# Nanobody edits against a Bacteroidota DUF4878 domain-containing protein

Target, a DUF4878 domain-containing protein from Bacteroidota: MKRTFILSLSLLMILACNDASSGYAKAEDAEEAGREFIRASLDGDYDKAKFFLYEDTTNTNLTLLDRWKRDYNSLSEEDKVGYKNASITALNILPVNDSIVNYTYTNTFKQKDTTTLKIVQIRGEWLVDFKDLH

Starting nanobody (both chains are numbered sequentially): DVQLVESGGGVVQPGGSLRLSCVASGYTGSIAGMGWYRQAPGKEREKVAHIISSGIAYYADSAKGRFTISRDESKNTVYLQMNSLRPEDTAAYYCRATLLVFLIAYWGQGTLVTVSS

A model of the two together, with the target as the first chain:
């Protein structure tokens, strides 16, 4: 009886890891969308950030992401390493309504203040509305 | 290092107007958004208004209809036009800016606004 429970738990852990390695999965909620986008921004990972980006009809968010990429590429290697090693601390995840969440967070590298991202649900998918960064 | 320098504070009578300015310098890359916060004696710091990179402005309820935030990107400057000032608007006013890369925010030193009858 004890052996059966241990095997079941180990198998679930392995399957979860494999799903993460094959590509990007849609976020299950606003917390995941925000966290994955922030991780991508700290890592300089344009493709991952774009996956979690709300692509609005005016292309404002994509234009900002392209500018972000250029700004990131101009940073020193020391700063890039510092941000890649930083952790994310979520301080407040506040539903505004059923389709909008404000994600307030900080990171452990420079630890100066908080930033708020707007997370929107579009056709069942949670995405970052990057132009609302503040 | 990034610097935010506020100006335009002062003493004004109720019903008067002031225009605050904040100039950002010393940053690398792009500013994603800028805003104004205030802290009255014995109170917590509160948001007054902010403006994002697209030019959209957001206001706290206490500021709506009386205050206007605007940005001059060519001068890296954000303004707060404060009209119909009331004694409860008395506070230290702080500029805040968020950089696009790494999403880091910076604060200014503050400028005092006193509305006295």
């Amino acid at each position: 009886m004890k052996r059966t429970f241990i095997l079941s738990l180990s198998l679930l852990m392995i399957l979860a890891c494999n799903d993460a390695s094959s590509g990007y999965a849609k976020a299950e909620d606003a917390e995941e969308a925000g966290r994955e986008f922030i991780r991508a921004s700290l890592d300089g990972d344009y493709d991952k950030a774009k996956f979690f980006l709300y692509e609005d009809t005016t292309n404002t968010n994509l234009t900002l992401l392209d500018r972000w990429k250029r700004d990131y590429n101009s940073l020193s290697e020391e700063d890039k390493v510092g941000y890649k090693n930083a952790s994310i601390t979520a301080l407040n995840i506040l539903p505004v309504n059923d389709s909008i969440v404000n994600y307030t967070y900080t990171n452990t590298f420079k630890q100066k203040d908080t930033t708020t991202l707007k997370i929107v649900q579009i056709r069942g998918e949670w995405l970052v509305d990057f132009k609302d960064l503040h | 290092d990034v610097q935010l320098v506020e100006s335009g504070g002062g003493v004004v009578q109720p019903g008067g107007s002031l225009r605050l300015s904040c100039v950002a310098s010393g940053y690398t890359g792009s500013i994603a958004g800028m805003g104004w916060y205030r802290q009255a004696p014995g109170k917590e710091r509160e948001k007054v208004a902010h403006i994002i990179s697209s030019g959209i402005a957001y206001y706290a309820d206490s500021a709506k209809g009386r205050f206007t935030i605007s940005r001059d990107e060519s001068k890296n400057t954000v303004y707060l036009q404060m009209n119909s000032l009331r004694p409860e608007d008395t506070a230290a006013y702080y500029c805040r800016a968020t950089l696009l890369v790494f999403l880091i925010a910076y604060w200014g030193q503050g400028t005092l606004v006193t509305v006295s009858s």

All structures and effects on binding described here are computed predictions, not measurements.

Mutant 1. For binding to the target, L100Y with I104Q is predicted to be strongly detrimental. In the parent, here the starting nanobody, these CDR3 residues supply hydrophobic packing: L100 against target R67, W68 and F130, and I104 against target Y83 and K110. The mutant cannot be placed reliably, so its contacts are unknown. Tyrosine adds bulk and glutamine adds polarity, and either could be responsible.

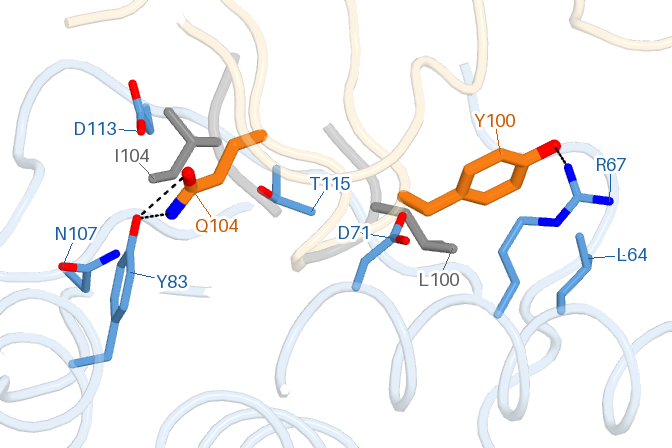
L100Y and I104Q with target R67, D71 and Y83, showing old side chains in gray, new ones in orange and target residues in blue. These views use one predicted model apiece and draw its polar contacts as dashes; the discussion ignores those that don't recur across predictions.

Mutant 2. With G33L, T98V, V101E and F102W together, predicted binding is far looser than the parent's. No dependable complex emerges. The parent's G33 (CDR1) and T98 (CDR3) lie by target L133, while V101 and F102 share a largely hydrophobic patch around target Y72 and L75. Glutamate at 101 would put a negative charge there, beside target D71. That is a plausible cause, though the four edits cannot be separated.

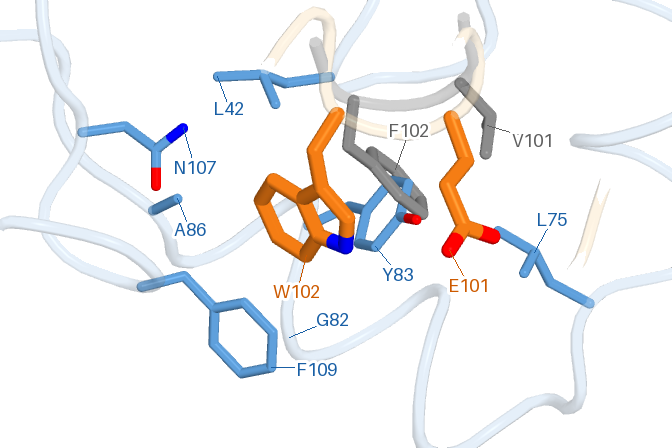
F102W and V101E with target L42, L75 and Y83.

Mutant 3. I52L with F102G leaves the modelled binder no more or less sticky toward the target. In CDR2, L52 gives up isoleucine's packing on target D132 and only grazes K131. Glycine at 102 abandons the ring's contacts with target L42, Y72 and L75, just brushing Y83 and N107. The ring appears dispensable, perhaps because added loop flexibility offsets the lost packing. The parent is kept.

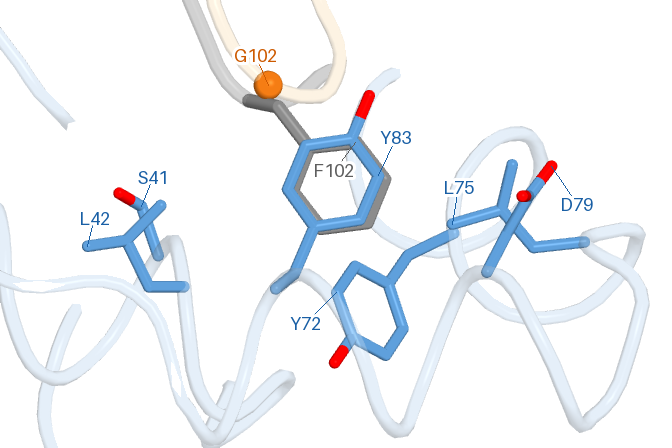
F102G with target L42, Y72, L75 and Y83.

Mutant 4. Given I52T, the model would expect essentially unaltered binding. The smaller, polar threonine leaves target D132 and sits lightly against K131, and binder Y58 loses its hydrogen bond to D132. Meanwhile, binder V101 gains a backbone hydrogen bond to target W68. This charged target loop does not seem to need a hydrophobic partner at 52. The edit is not carried forward.

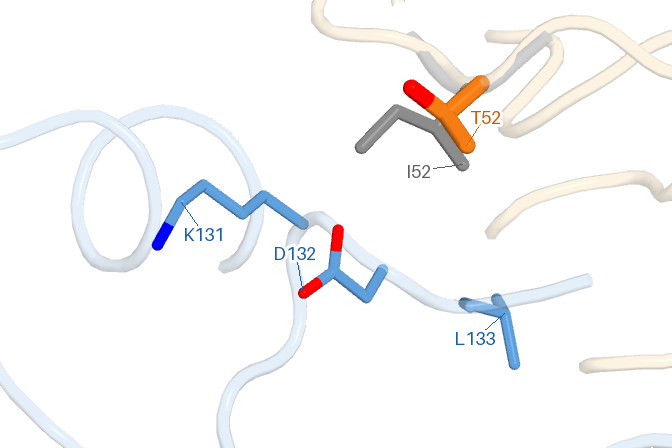
I52T with target K131, D132 and L133.

Mutant 5. G33D with F102L is predicted to render the binder less potent at binding the target. L102 keeps target L42 and Y83 but no longer reaches Y72 or L75. D33 brings a charge close to hydrophobic target L133, which loses its packing with binder A32 and T98. Since mutant 3 tolerates removing the side chain at 102, the aspartate is a reasonable suspect, but leucine may carry its own cost.

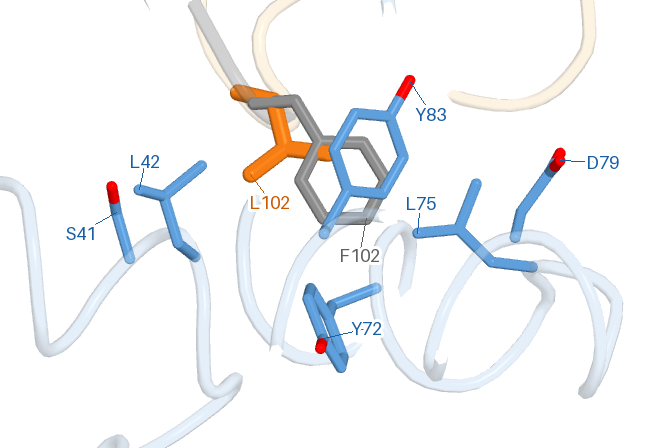
F102L with target L42, Y72, L75 and Y83.

Mutant 6. The T98I and L100F variant shows reduced predicted binding. I98 keeps target L133 and adds H134. F100 holds target R67 and W68 but exchanges F130 for L64 and D71, while binder S30 loses target R67 and binder V101 loses target W68. The ring may fit leucine's site poorly and displace its neighbours, although this pair alone cannot assign the loss.

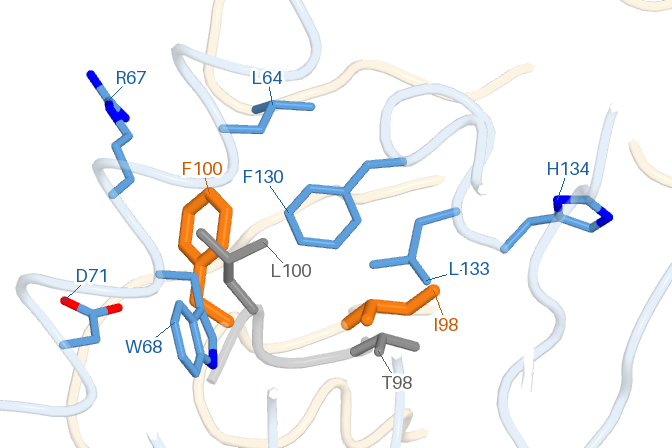
L100F and T98I with target R67, W68, F130, L133 and H134.

Mutant 7. For binding to the target, S53M with V101I is predicted to be neutral. In CDR2, methionine extends to pack against target L64 and R67, where serine made only glancing contact with L64 and K131. I101 retains target W68, D71 and Y72 but drops L75. Binder R96 trades its salt bridge with target D113 for a hydrogen bond to the H134 backbone. Gains and losses may cancel, and the parent stays.

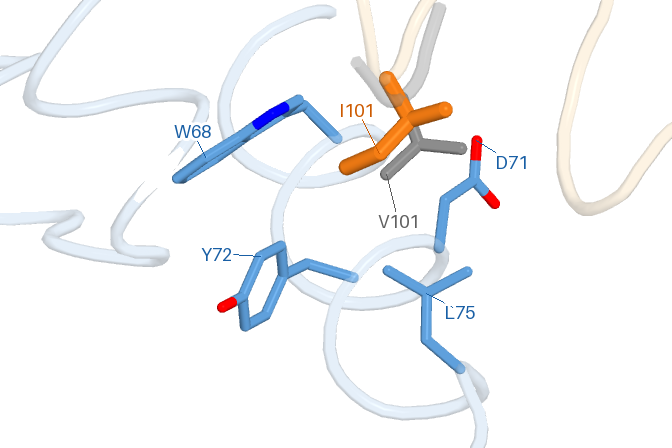
V101I with target W68, D71, Y72 and L75.

Mutant 8. F102W alone is probably indistinguishable from the parent in predicted binding. Tryptophan rests on target L75 and Y83 without phenylalanine's contacts to L42 and Y72. The larger ring is accommodated but brings no advantage, and it is not kept. This suggests that it does not by itself account for mutant 2.

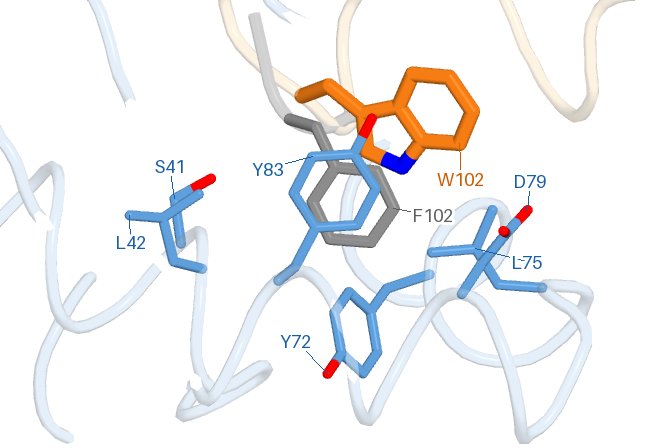
F102W with target L42, Y72, L75 and Y83.

Mutant 9. R96T with Y106R makes the modelled binder less sticky toward the target. Within CDR3, R106 takes over the salt bridge to target D113, from a position that had no stable contact. However, the short T96 cannot replace arginine's hydrogen bond to the target T114 backbone, and binder framework residue W107 stops packing on D113. Recreating the charge pair seems insufficient to make up for these losses.

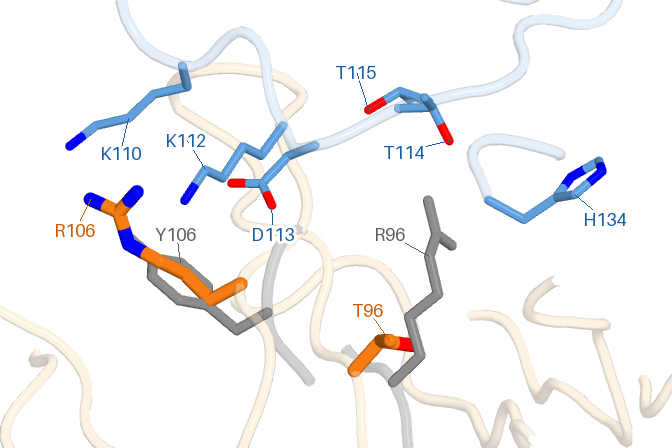
R96T and Y106R with target D113, T114 and T115.

Mutant 10. Given I52T, S53A, F102G and L103Q, the model would expect improved binding. In CDR3, Q103 keeps leucine's backbone hydrogen bond to target T115 and its packing on T115 and L133. It adds packing on target F130 and hydrogen bonds to S41 and Y105, whose hydroxyls a leucine side chain cannot satisfy. A53 settles against target L64, while T52 and G102 make only light contact. I52T and F102G appeared earlier in neutral mutants, which points toward Q103 or A53 without isolating either. All four edits pass into the new parent.

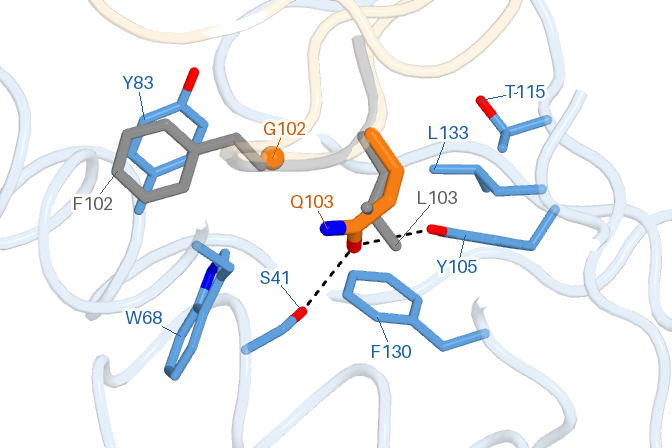
L103Q and F102G with target S41, Y83, Y105, T115 and L133.

Mutant 11. S30R with L100I is predicted to render the binder far less potent at binding the target. In CDR1, S30 packs on target R67 and hydrogen-bonds to D71 through both side chain and backbone; arginine holds no lasting contact there. I100 keeps only target W68, losing R67 and F130. The binder shifts, and its Q103 loses the bond to target Y105. Repulsion from target R67 or isoleucine's different branching could each contribute.

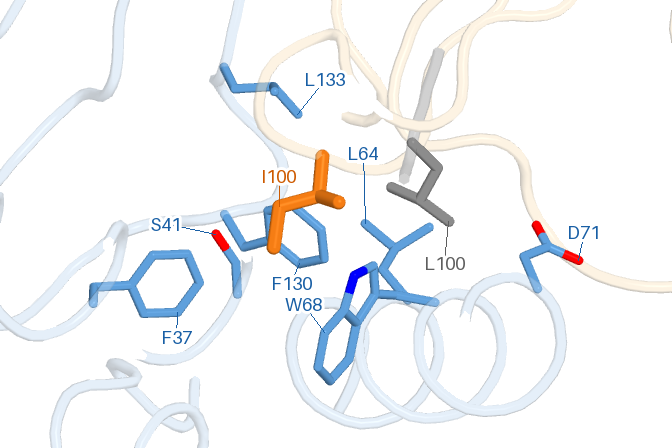
L100I with target W68, D71, F130 and L133.

Mutant 12. The S30Q and L100G variant shows reduced predicted binding. Q30 loses the hydrogen bonds to target D71, and G100 has no side chain to pack on target R67, W68 and F130. The binder again moves, and new CDR2 hydrogen bonds to the backbone of target K131 and L133 do not appear to compensate. Binder S30 and L100 may jointly fix its position on the target helix.

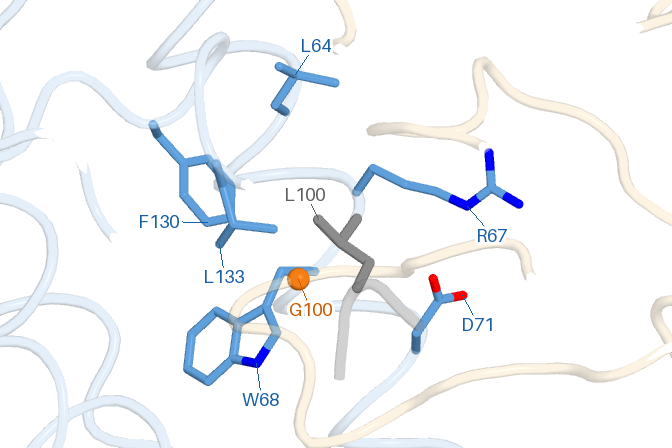
L100G with target R67, W68, D71 and F130.

Mutant 13. For binding to the target, L100A with A105S is predicted to be strongly detrimental. A100 reaches target W68 but neither R67 nor F130. In CDR3, S105 loses alanine's faint contacts along target K112 to T115. The missing leucine packing is the likelier cause, though the contacts do not explain why this mutant fares worse than the one with glycine at 100.

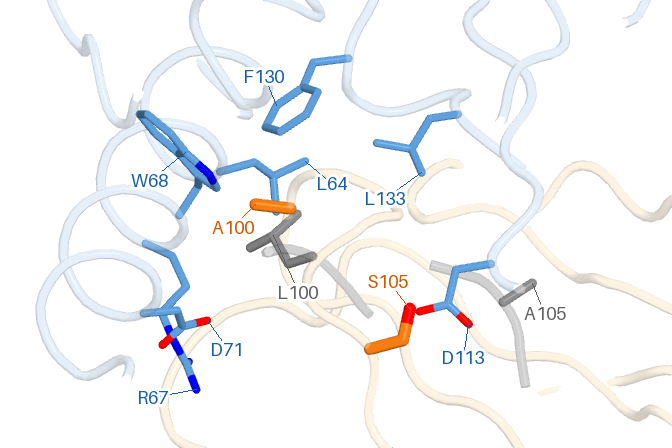
L100A and A105S with target R67, W68, D113 and F130.

Mutant 14. With T98I alone, predicted binding is tighter than the parent's. Isoleucine keeps threonine's branched shape but is larger and fully nonpolar, and it packs on target H134 as well as L133. Better coverage of the target's C-terminal residues plausibly outweighs small losses, such as binder A32 leaving target L133. The result also points to L100F as the liability in mutant 6, albeit in a different parent. T98I is carried forward.

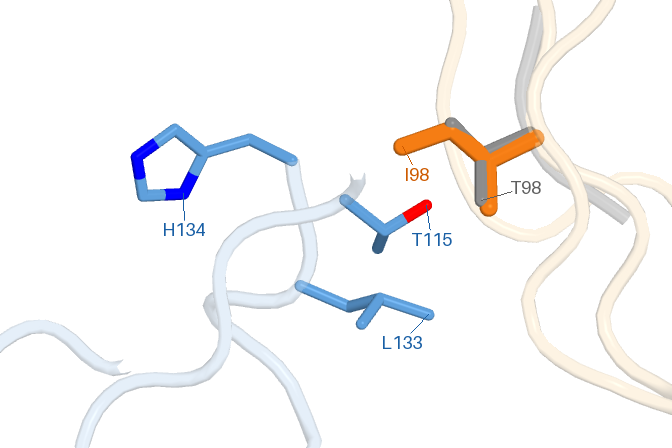
T98I with target T115, L133 and H134.

Mutant 15. G102L with Q103H leaves the binder less sticky toward the target, according to the prediction. H103 packs on target F37, F130 and L133 and hydrogen-bonds to Y105, but lacks glutamine's bond to S41. L102 packs on target Y83, which binder V101 and I104 both lose. The leucine may merely displace its neighbours, or the rigid histidine may suit the polar site less well than glutamine.

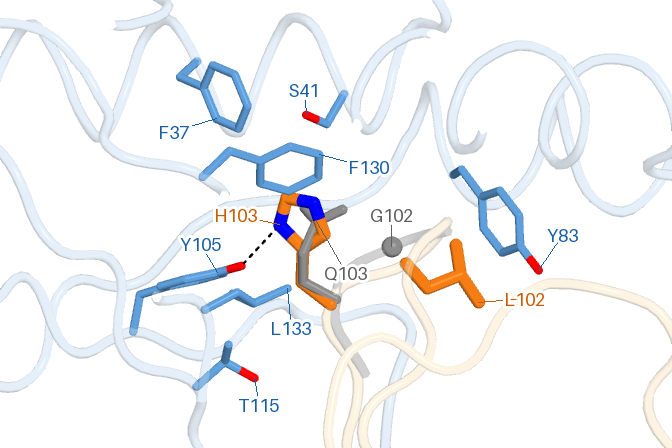
Q103H and G102L with target S41, Y83, Y105 and F130.

Mutant 16. Given S54G and A57L, both in CDR2, the model would expect improved binding. Serine's packing on target K131 gives way to a backbone-to-backbone hydrogen bond from G54. Binder T52 also bonds to the K131 backbone and packs on target D132, and binder A53 pairs its backbone with that of target L133. Glycine's flexibility may let the loop lie closer. Position 57 makes no stable contact before or after, though an indirect contribution is possible. Both edits join the parent.

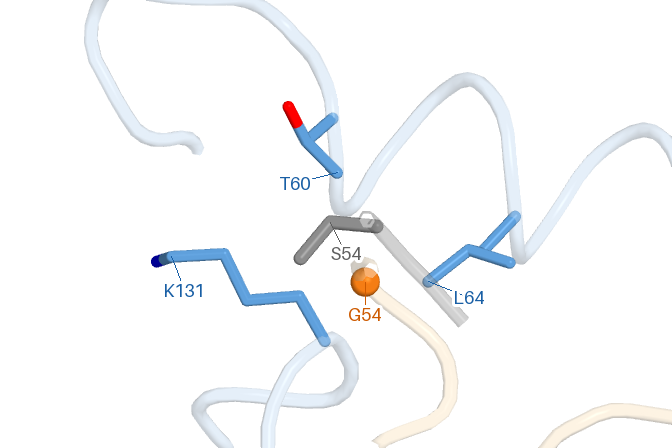
S54G with target T60, L64 and K131.

Mutant 17. G102N is predicted to render the binder neither more nor less potent at binding the target. The parent's glycine makes a backbone hydrogen bond to target N107, whereas asparagine hydrogen-bonds to and packs on Y83. This looks like an even exchange at a position that accepts several kinds of residue. The parent keeps glycine.

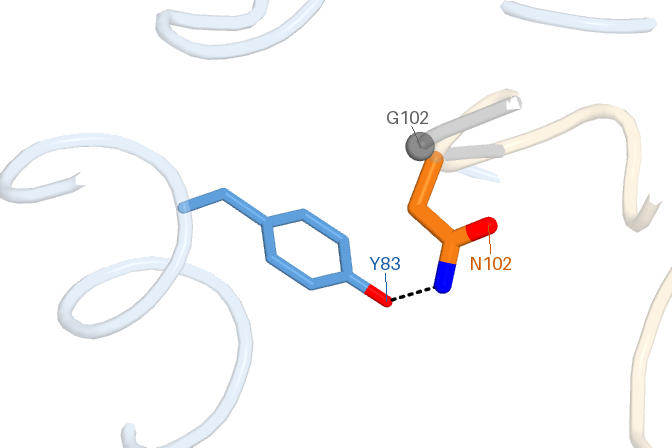
G102N with target Y83.

Mutant 18. The G29K, T52K, R96L and L100Y variant shows greatly reduced predicted binding. The model finds no trustworthy placement. The edits put lysine at a CDR1 position grazing target D71, remove the groups at 52 and 96 that bond to the backbone of target K131 and T114, and enlarge the residue against target W68 and F130. L100Y is shared with mutant 1 and is suspect, but any of the four could contribute.

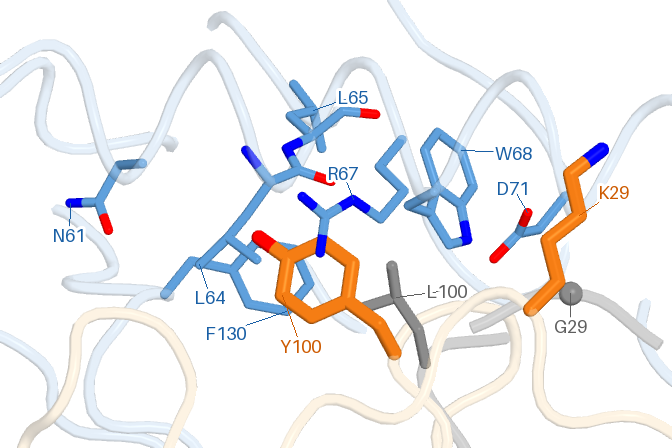
L100Y and G29K, overlaid on the parent's pose, with target R67, W68, D71 and F130.

The best design overall is mutant 16, which carries I52T, S53A, S54G, A57L, T98I, F102G and L103Q. It is predicted to bind far better than the starting nanobody, with a confidently modelled interface.

Final sequence: DVQLVESGGGVVQPGGSLRLSCVASGYTGSIAGMGWYRQAPGKEREKVAHITAGGILYYADSAKGRFTISRDESKNTVYLQMNSLRPEDTAAYYCRAILLVGQIAYWGQGTLVTVSS

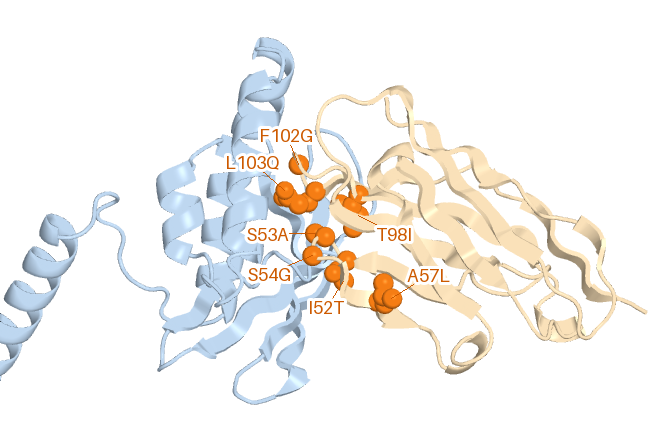
The final complex, with the target in pale blue, the binder in pale orange and side chains that differ from the start as orange spheres.

Against this target, the predictions favor a CDR3 that combines fitted hydrophobic packing with polar contacts. Leucine at binder position 100 suits target R67, W68 and F130: every mutant replacing it fares worse, although each also carries other edits. Valine at 101 covers target Y72 and L75, and isoleucine at 104 covers Y83 and K110. Isoleucine at 98, against target L133 and H134, is the one gain shown by a single edit. Glutamine at 103 offers hydrogen bonds to target S41 and Y105. Position 102 needs no large side chain, accepting glycine, asparagine or an aromatic ring, though leucine appears only in mutants predicted to be weaker.

Around that core, the predictions favor binder S30 against target D71, binder R96 and W107 against target D113 and T114, and small residues at 52 to 54 that let CDR2 bond to the backbone of target K131 and L133. With the caution due to combined edits, they argue against resizing or rebranching L100, lengthening S30, removing R96, and placing acidic side chains at 33 or 101, next to hydrophobic target surface.